Client: The site I have in mind features a phenylalanine on a helix of a DUF1659 domain-containing protein from Bacilli. My binder is a nanobody, numbered sequentially along its chain.

Target: MANVDFKEAVVRLTYDAGLTQDGKMIKKAKTYRNVKQTATADQLSELTGILSSFSSFPIIAAEKIETGNIQN

Starting nanobody: QVQLVESGGGLVQTGDSLRLSCAASGRTEYIHALGWFRQAPGKERELVAAISSSSDVTYYADFAKGRFTISRDNAKNMLYLRMSSLKPEDTAVYYCAASVRYYDGDRPVIENYWGQGTQVTVSS

Predicted complex (target, then binder):
Amino acid sequence: MANVDFKEAVVRLTYDAGLTQDGKMIKKAKTYRNVKQTATADQLSELTGILSSFSSFPIIAAEKIETGNIQN
Amino acid sequence: QVQLVESGGGLVQTGDSLRLSCAASGRTEYIHALGWFRQAPGKERELVAAISSSSDVTYYADFAKGRFTISRDNAKNMLYLRMSSLKPEDTAVYYCAASVRYYDGDRPVIENYWGQGTQVTVSS
């Protein structure tokens, strides 16, 4: 039967890196790979807090991105 | 206030293992995260690995995955980085870091503390 098998989980932090010469926000993203499949929401929040605490730019977004292999 | 002192760096050969240590002292009860960073000449400081002070949550950079292990001993206020299968690309100054979090009234305060670094040089 078909199923979706875990492939990878990452956390992406998006930072406010200032303005362009045109006055538009520069957004920089940092992807932190190798997040455990079993990470709970609390653990992901803690991880995000840890990673953002070491950043020199303000954090404007934190995302969990999970990919799966579709198998027949 | 937290003080961090690294040790264990040195000159090693490609393929060797090395264990870095970091002793933390001072107001260590407010530490919520510990980590290792490195900086090679002409490059920006980069995160190697991080660990929660209280849980099993860890993070490893892609270059460190499978080769490096971060661990802590809260009773001794020690942070470790075991590095194996070392490559010349790992040559850098390695810094211990601690992130302290507390509340001043309703305001969250985050302060980061850094050691002075320990040199790791990997020859071919």
């Amino acid at each position: 039967m078909a199923n979706v098998d875990f492939k990878e989980a990452v956390v992406r932090l998006t930072y406010d890196a200032g303005l362009t010469q045109d006055g538009k926000m520069i957004k920089k993203a940092k992807t932190y790979r190798n997040v455990k499949q079993t990470a709970t929401a609390d653990q992901l929040s803690e991880l995000t807090g840890i990673l953002s605490s070491f950043s020199s730019f303000p954090i404007i977004a934190a995302e969990k991105i999970e990919t799966g292999n579709i198998q027949n | 206030q937290v003080q961090l002192v690294e040790s264990g760096g040195g000159l090693v050969q490609t393929g060797d293992s090395l264990r870095l240590s970091c002793a933390a002292s001072g107001r260590t009860e407010y530490i919520h995260a510990l980590g290792w960073f490195r900086q090679a000449p002409g490059k920006e400081r980069e995160l190697v690995a991080a660990i929660s002070s209280s849980s099993d949550v860890t993070y490893y950079a892609d270059f460190a995955k499978g080769r490096f292990t971060i661990s802590r001993d809260n009773a001794k206020n020690m942070l470790y980085l075991r590095m194996s299968s070392l490559k010349p690309e790992d040559t850098a100054v390695y810094y211990c870091a601690a992130s302290v979090r507390y509340y001043d009234g309703d305001r969250p305060v985050i302060e980061n503390y850094w050691g002075q670094g320990t040199q790791v040089t990997v020859s071919s």

Consultant: That is the target's F54. Nearby helical residues include E46, L47, I50, L51 and S53, while Y32 lies on a strand followed by loop residues R33 and N34. All structures and binding effects here are inferred by computation, not observed. Mutations are in the nanobody, and each design is compared with its parent, the best design so far.

Client: What happens with L34V in CDR1 plus Y59K in CDR2?

Consultant: The design ranks far worse, with no reliable pose. In the parent, L34 only grazes the target's F54, while Y59 packs against the target's Y32 and L51. This pair cannot tell us which mutation is responsible.

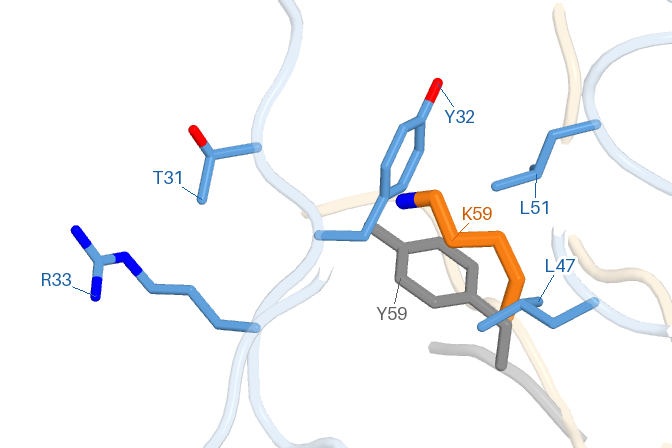
Y59K beside target T31, Y32, R33, L47 and L51, with the old side chain gray, the new one orange and the target's residues blue. These views use one predicted model apiece and draw its polar contacts as dashes; the discussion ignores those that don't recur across predictions.

Client: And Y59D?

Consultant: It is a far poorer predicted binder, also lacking a dependable pose. A short, charged aspartate is probably a bad substitute for a ring resting on aromatic and aliphatic side chains.

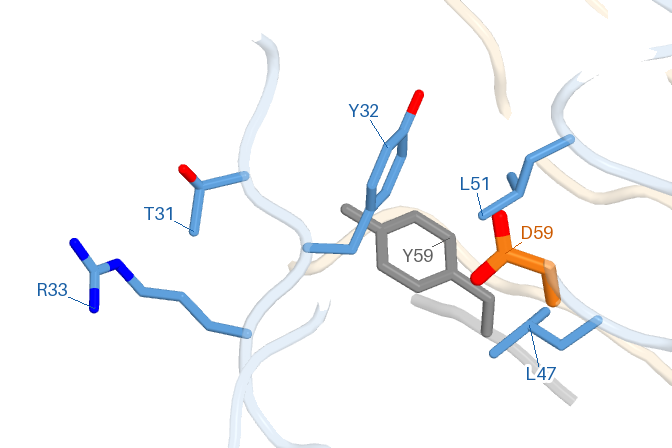
Y59D with target T31, Y32, R33, L47 and L51.

Client: What about I110Y in CDR3?

Consultant: It is level with the parent by the score and is not kept. Either side chain rests against the target's S53, so the ring finds no new partner.

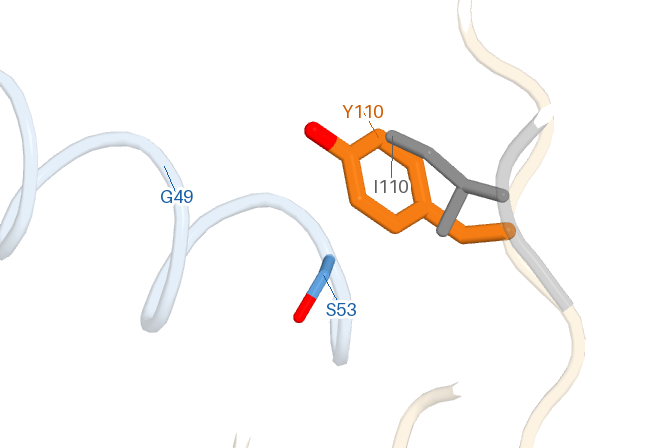
Y110 replacing isoleucine near target G49 and S53.

Client: How does A33F in CDR1 fare?

Consultant: Predicted binding is weaker, and the pose becomes uncertain. Alanine's methyl sits against the target's I50 and F54, where a phenyl ring likely has too little room.

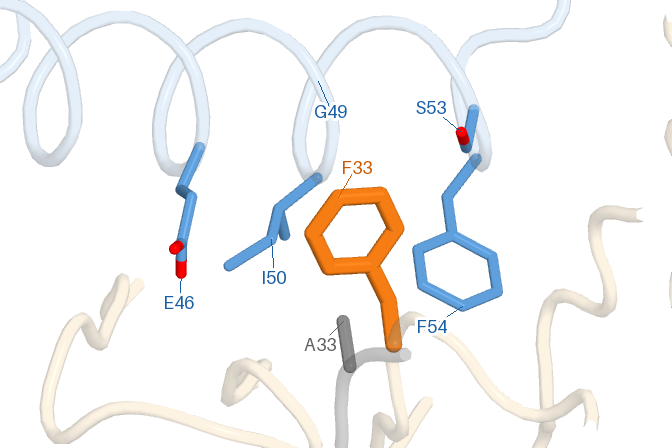
A33F with target E46, G49, I50, S53 and F54.

Client: And T58W in CDR2?

Consultant: That is computed to be unfavorable. Threonine only brushes the target's L47, and tryptophan yields no trustworthy pose, so the contacts do little to explain it.

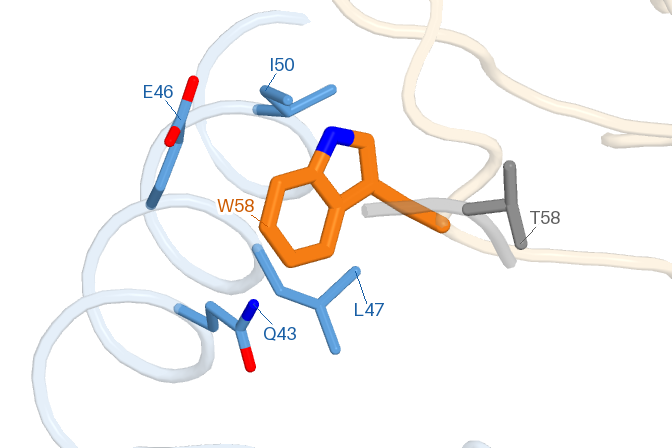
T58W near target Q43, E46, L47 and I50.

Client: Suppose L34R is combined with I51N in CDR2?

Consultant: The pair is inferior by the score and has no convincing pose. L34 and I51 hardly reach the target's F54 and I50, respectively. These positions usually face a nanobody's core, so polar replacements may disturb the fold, though their effects cannot be separated here.

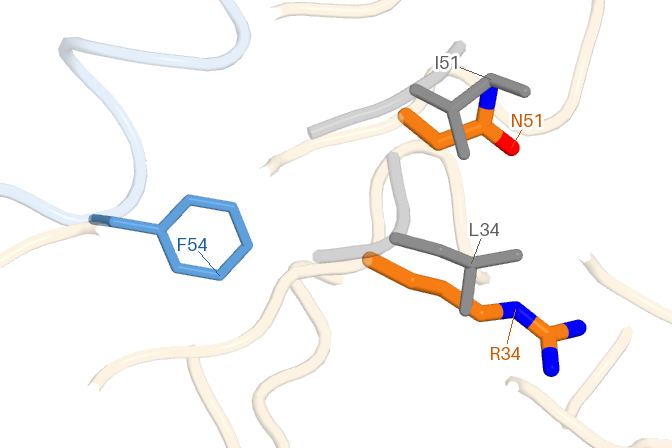
L34R and I51N with target F54.

Client: What does Y59K do alone?

Consultant: It ranks far worse, again without a reliable pose, so it suffices for a large drop without L34V. Since both charges fare badly, I infer that the target's Y32 and L51 favor an uncharged packing partner.

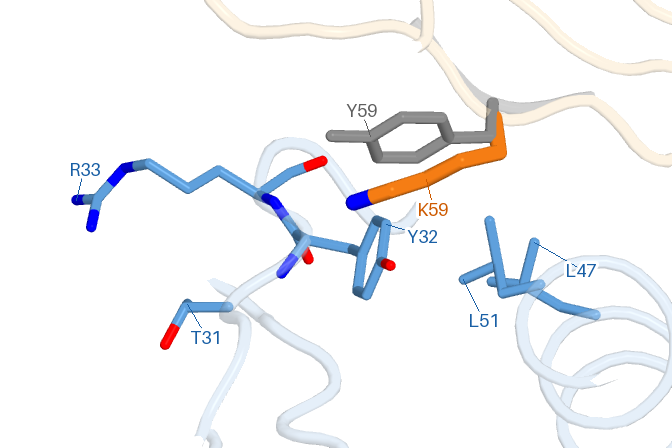
Y59K laid onto the parent's pose, with target T31, Y32, R33, L47 and L51.

Client: How about S52N in CDR2?

Consultant: It is a poorer predicted binder, with no settled placement. The nanobody's S52, like its S55, hydrogen-bonds to the target's E46. Asparagine can donate such a bond too, but may be too long for this spot.

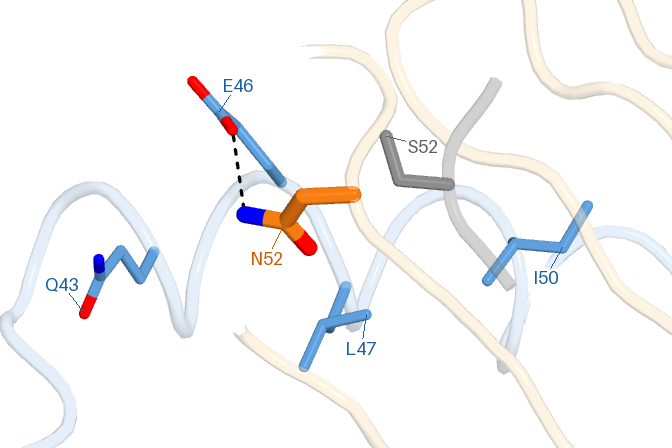
S52N with target Q43, E46, L47 and I50.

Client: And the same swap in CDR3, S99N?

Consultant: Predicted binding is weaker, and no clear pose emerges. S99 hydrogen-bonds to the target's S53 while lying against F54, a snug arrangement that an amide might upset.

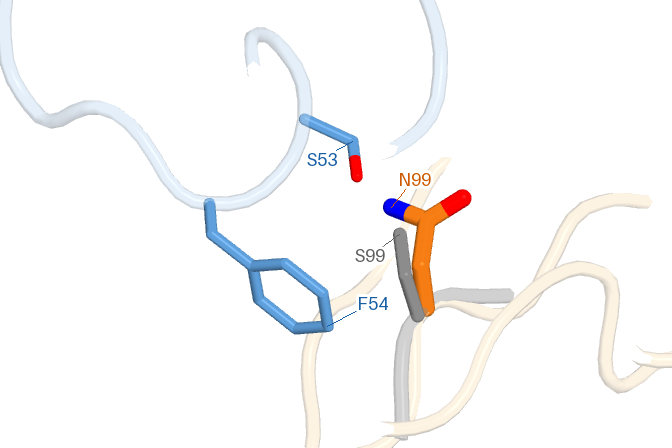
S99N laid onto the parent's pose, beside target S53 and F54.

Client: What of S53W, in the nanobody's CDR2?

Consultant: It ranks better and becomes the parent. Neither serine nor tryptophan touches the target consistently. Nearby, the nanobody's V57 trades packing on the target's Q43 for I50. The loop may sit differently, but the contacts do not establish a cause.

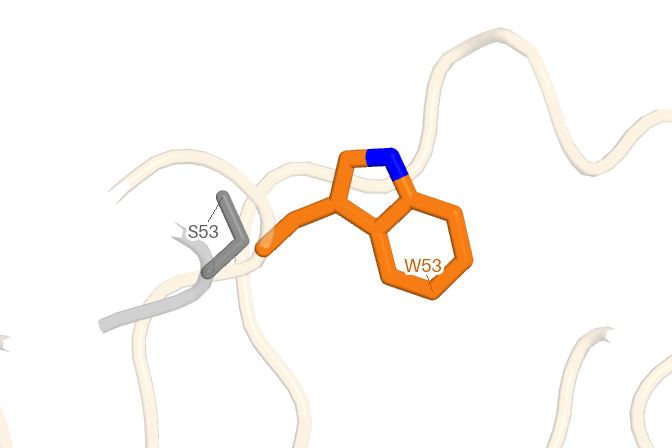
The nanobody's S53W, with no target residue close enough to draw.

Client: On that parent, what does S52H do?

Consultant: It is computed to be strongly unfavorable, leaving the pose unresolved. An imidazole probably cannot fit where serine's small hydroxyl reaches the target's E46.

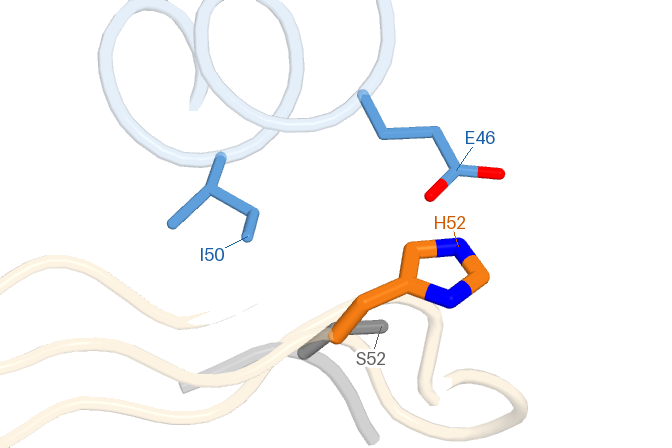
S52H beside target E46 and I50.

Client: And H32Y in CDR1?

Consultant: This design is superior by the score and is the new parent. Histidine only skims the target's G49, I50 and S53, whereas tyrosine packs on all three, and the nanobody's S99 gains packing on that same serine. Glycine has no side chain, which plausibly leaves room for the longer residue to lie against the helix.

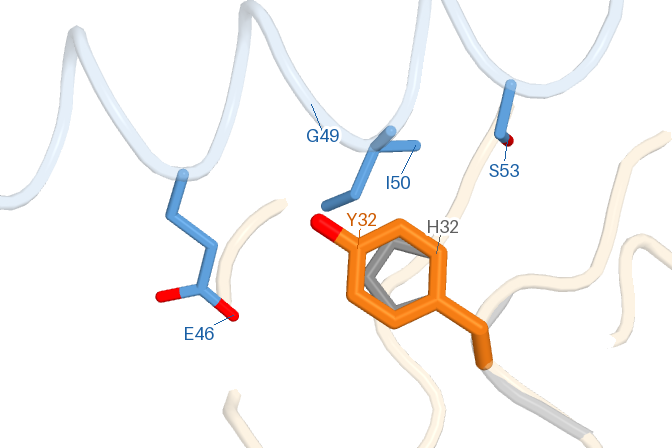
The nanobody's H32Y with target E46, G49, I50 and S53.

Client: What about S52W?

Consultant: Predicted binding is much weaker, with no credible pose. In this parent, S52 both bonds to the target's E46 and packs on I50. All three replacements so far are larger than serine, suggesting that space is limiting.

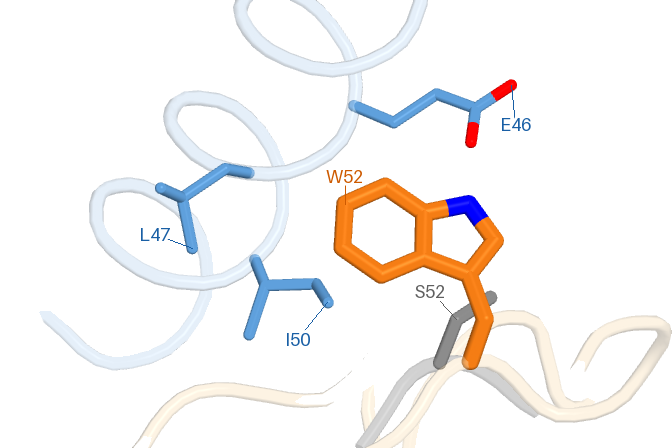
S52W with target E46, L47 and I50.

Client: How does V57I in CDR2 compare?

Consultant: It ranks about the same, so the parent stays. Isoleucine keeps valine's packing on the target's E46, L47 and I50 and also reaches Q43, without evident benefit.

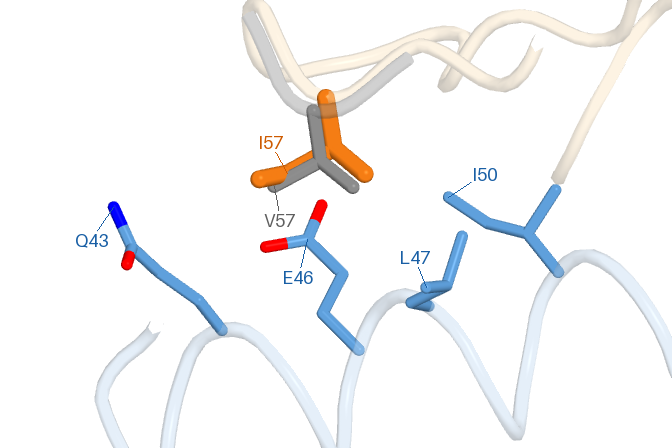
V57I against target Q43, E46, L47 and I50.

Client: And N112L in CDR3?

Consultant: Predicted binding is essentially unchanged, and the mutation is not kept. Leucine still packs on the target's F54 but loses asparagine's hydrogen bond to the backbone of target S53. The nanobody's D62 and S99 also lose packing on target R33 and F54, respectively. The bond seems dispensable, or its loss is offset.

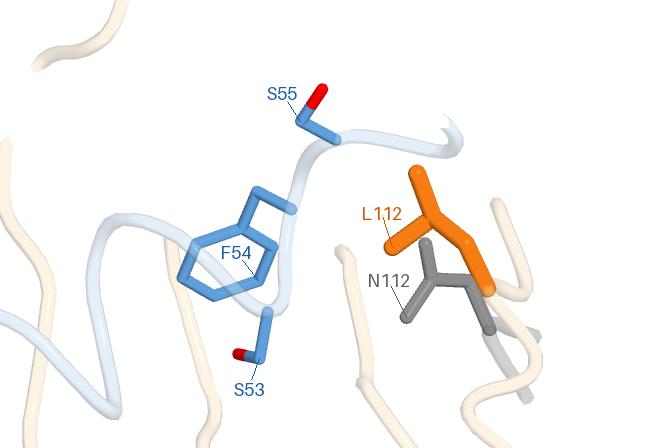
N112L near target S53, F54 and S55.

Client: What happens with A33L?

Consultant: It is far inferior by the score, with no dependable pose. Like phenylalanine, leucine suits the target's I50 and F54 chemically, so crowding is the likely problem.

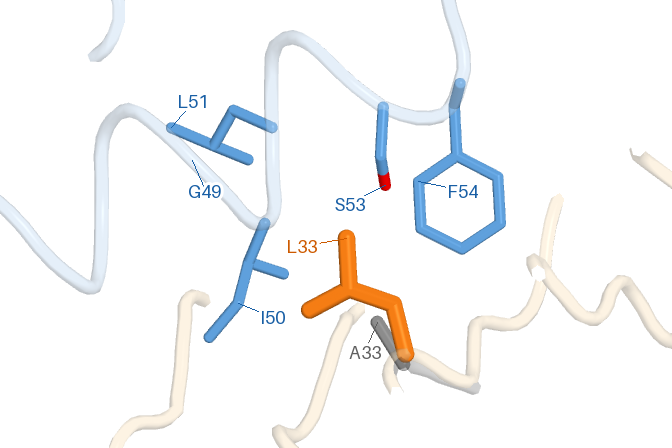
A33L laid onto the parent's pose, with target G49, I50, L51, S53 and F54.

Client: And Y59A?

Consultant: It ranks worse, though it keeps a pose. Here Y59 packs on the target's Y32, L47 and L51 and hydrogen-bonds to the backbone of R33; alanine retains only L51. The nanobody's D62 also loses its bond to target N34, and S99 its packing on target S53. The ring seems to anchor this side, with a small neutral residue tolerated better than a charge.

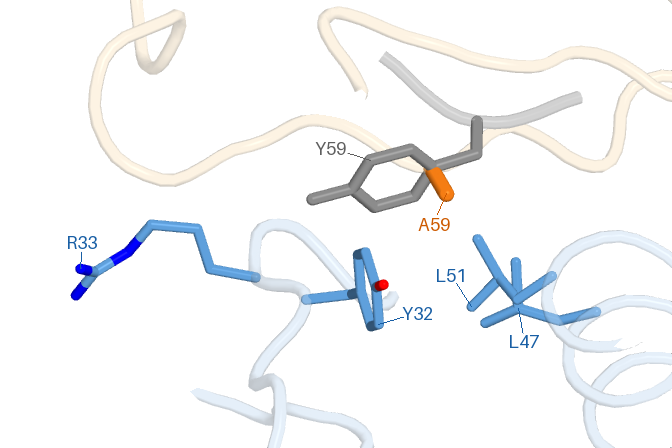
Y59A with target Y32, R33, L47 and L51.

Client: What about V57I together with N112A?

Consultant: The pair is a better predicted binder and is kept. I57 again adds the target's Q43, while A112 holds contact with F54 but gives up the backbone bond to target S53. V57I alone makes no clear difference, pointing to N112A or the combination, but N112A has no design of its own to settle it.

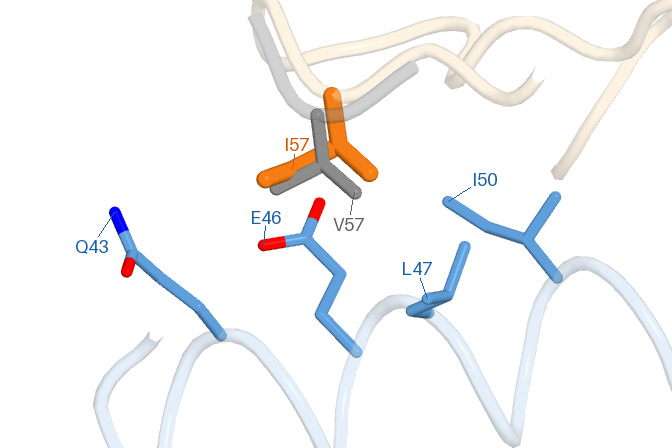
V57I in the paired design, with target Q43, E46, L47 and I50.

Client: Which design is best overall?

Consultant: That one, carrying H32Y, S53W, V57I and N112A. It ranks far better than the start, with a moderately confident predicted interface.

Final nanobody: QVQLVESGGGLVQTGDSLRLSCAASGRTEYIYALGWFRQAPGKERELVAAISWSSDITYYADFAKGRFTISRDNAKNMLYLRMSSLKPEDTAVYYCAASVRYYDGDRPVIEAYWGQGTQVTVSS

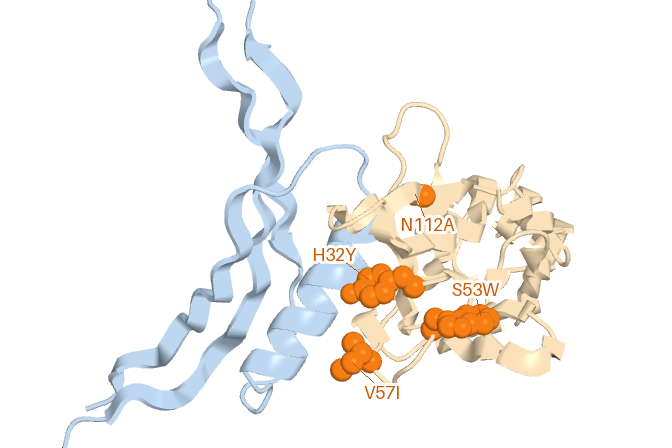
The whole final complex, target pale blue and binder pale orange, with side chains that differ from the start as orange spheres.

Client: So what does this target want from a binder?

Consultant: The predictions favor close packing around the target's I50 and F54, with alanine at nanobody position 33 and serine at 99, supported by the nanobody's F37, A97 and A112. They favor serine at 52, joining the nanobody's S55 in bonding to target E46, and valine or isoleucine at 57. Two nanobody tyrosines flank these contacts: Y32 on the target's G49, I50 and S53, and Y59 on its Y32, L47 and L51. Tryptophan at nanobody position 53 is favored for unclear reasons, and 110 accepts isoleucine or tyrosine. They argue against enlarging 33, 52 or 99, tryptophan at 58, polar residues at 34 and 51 together, and replacing Y59, especially with a charge.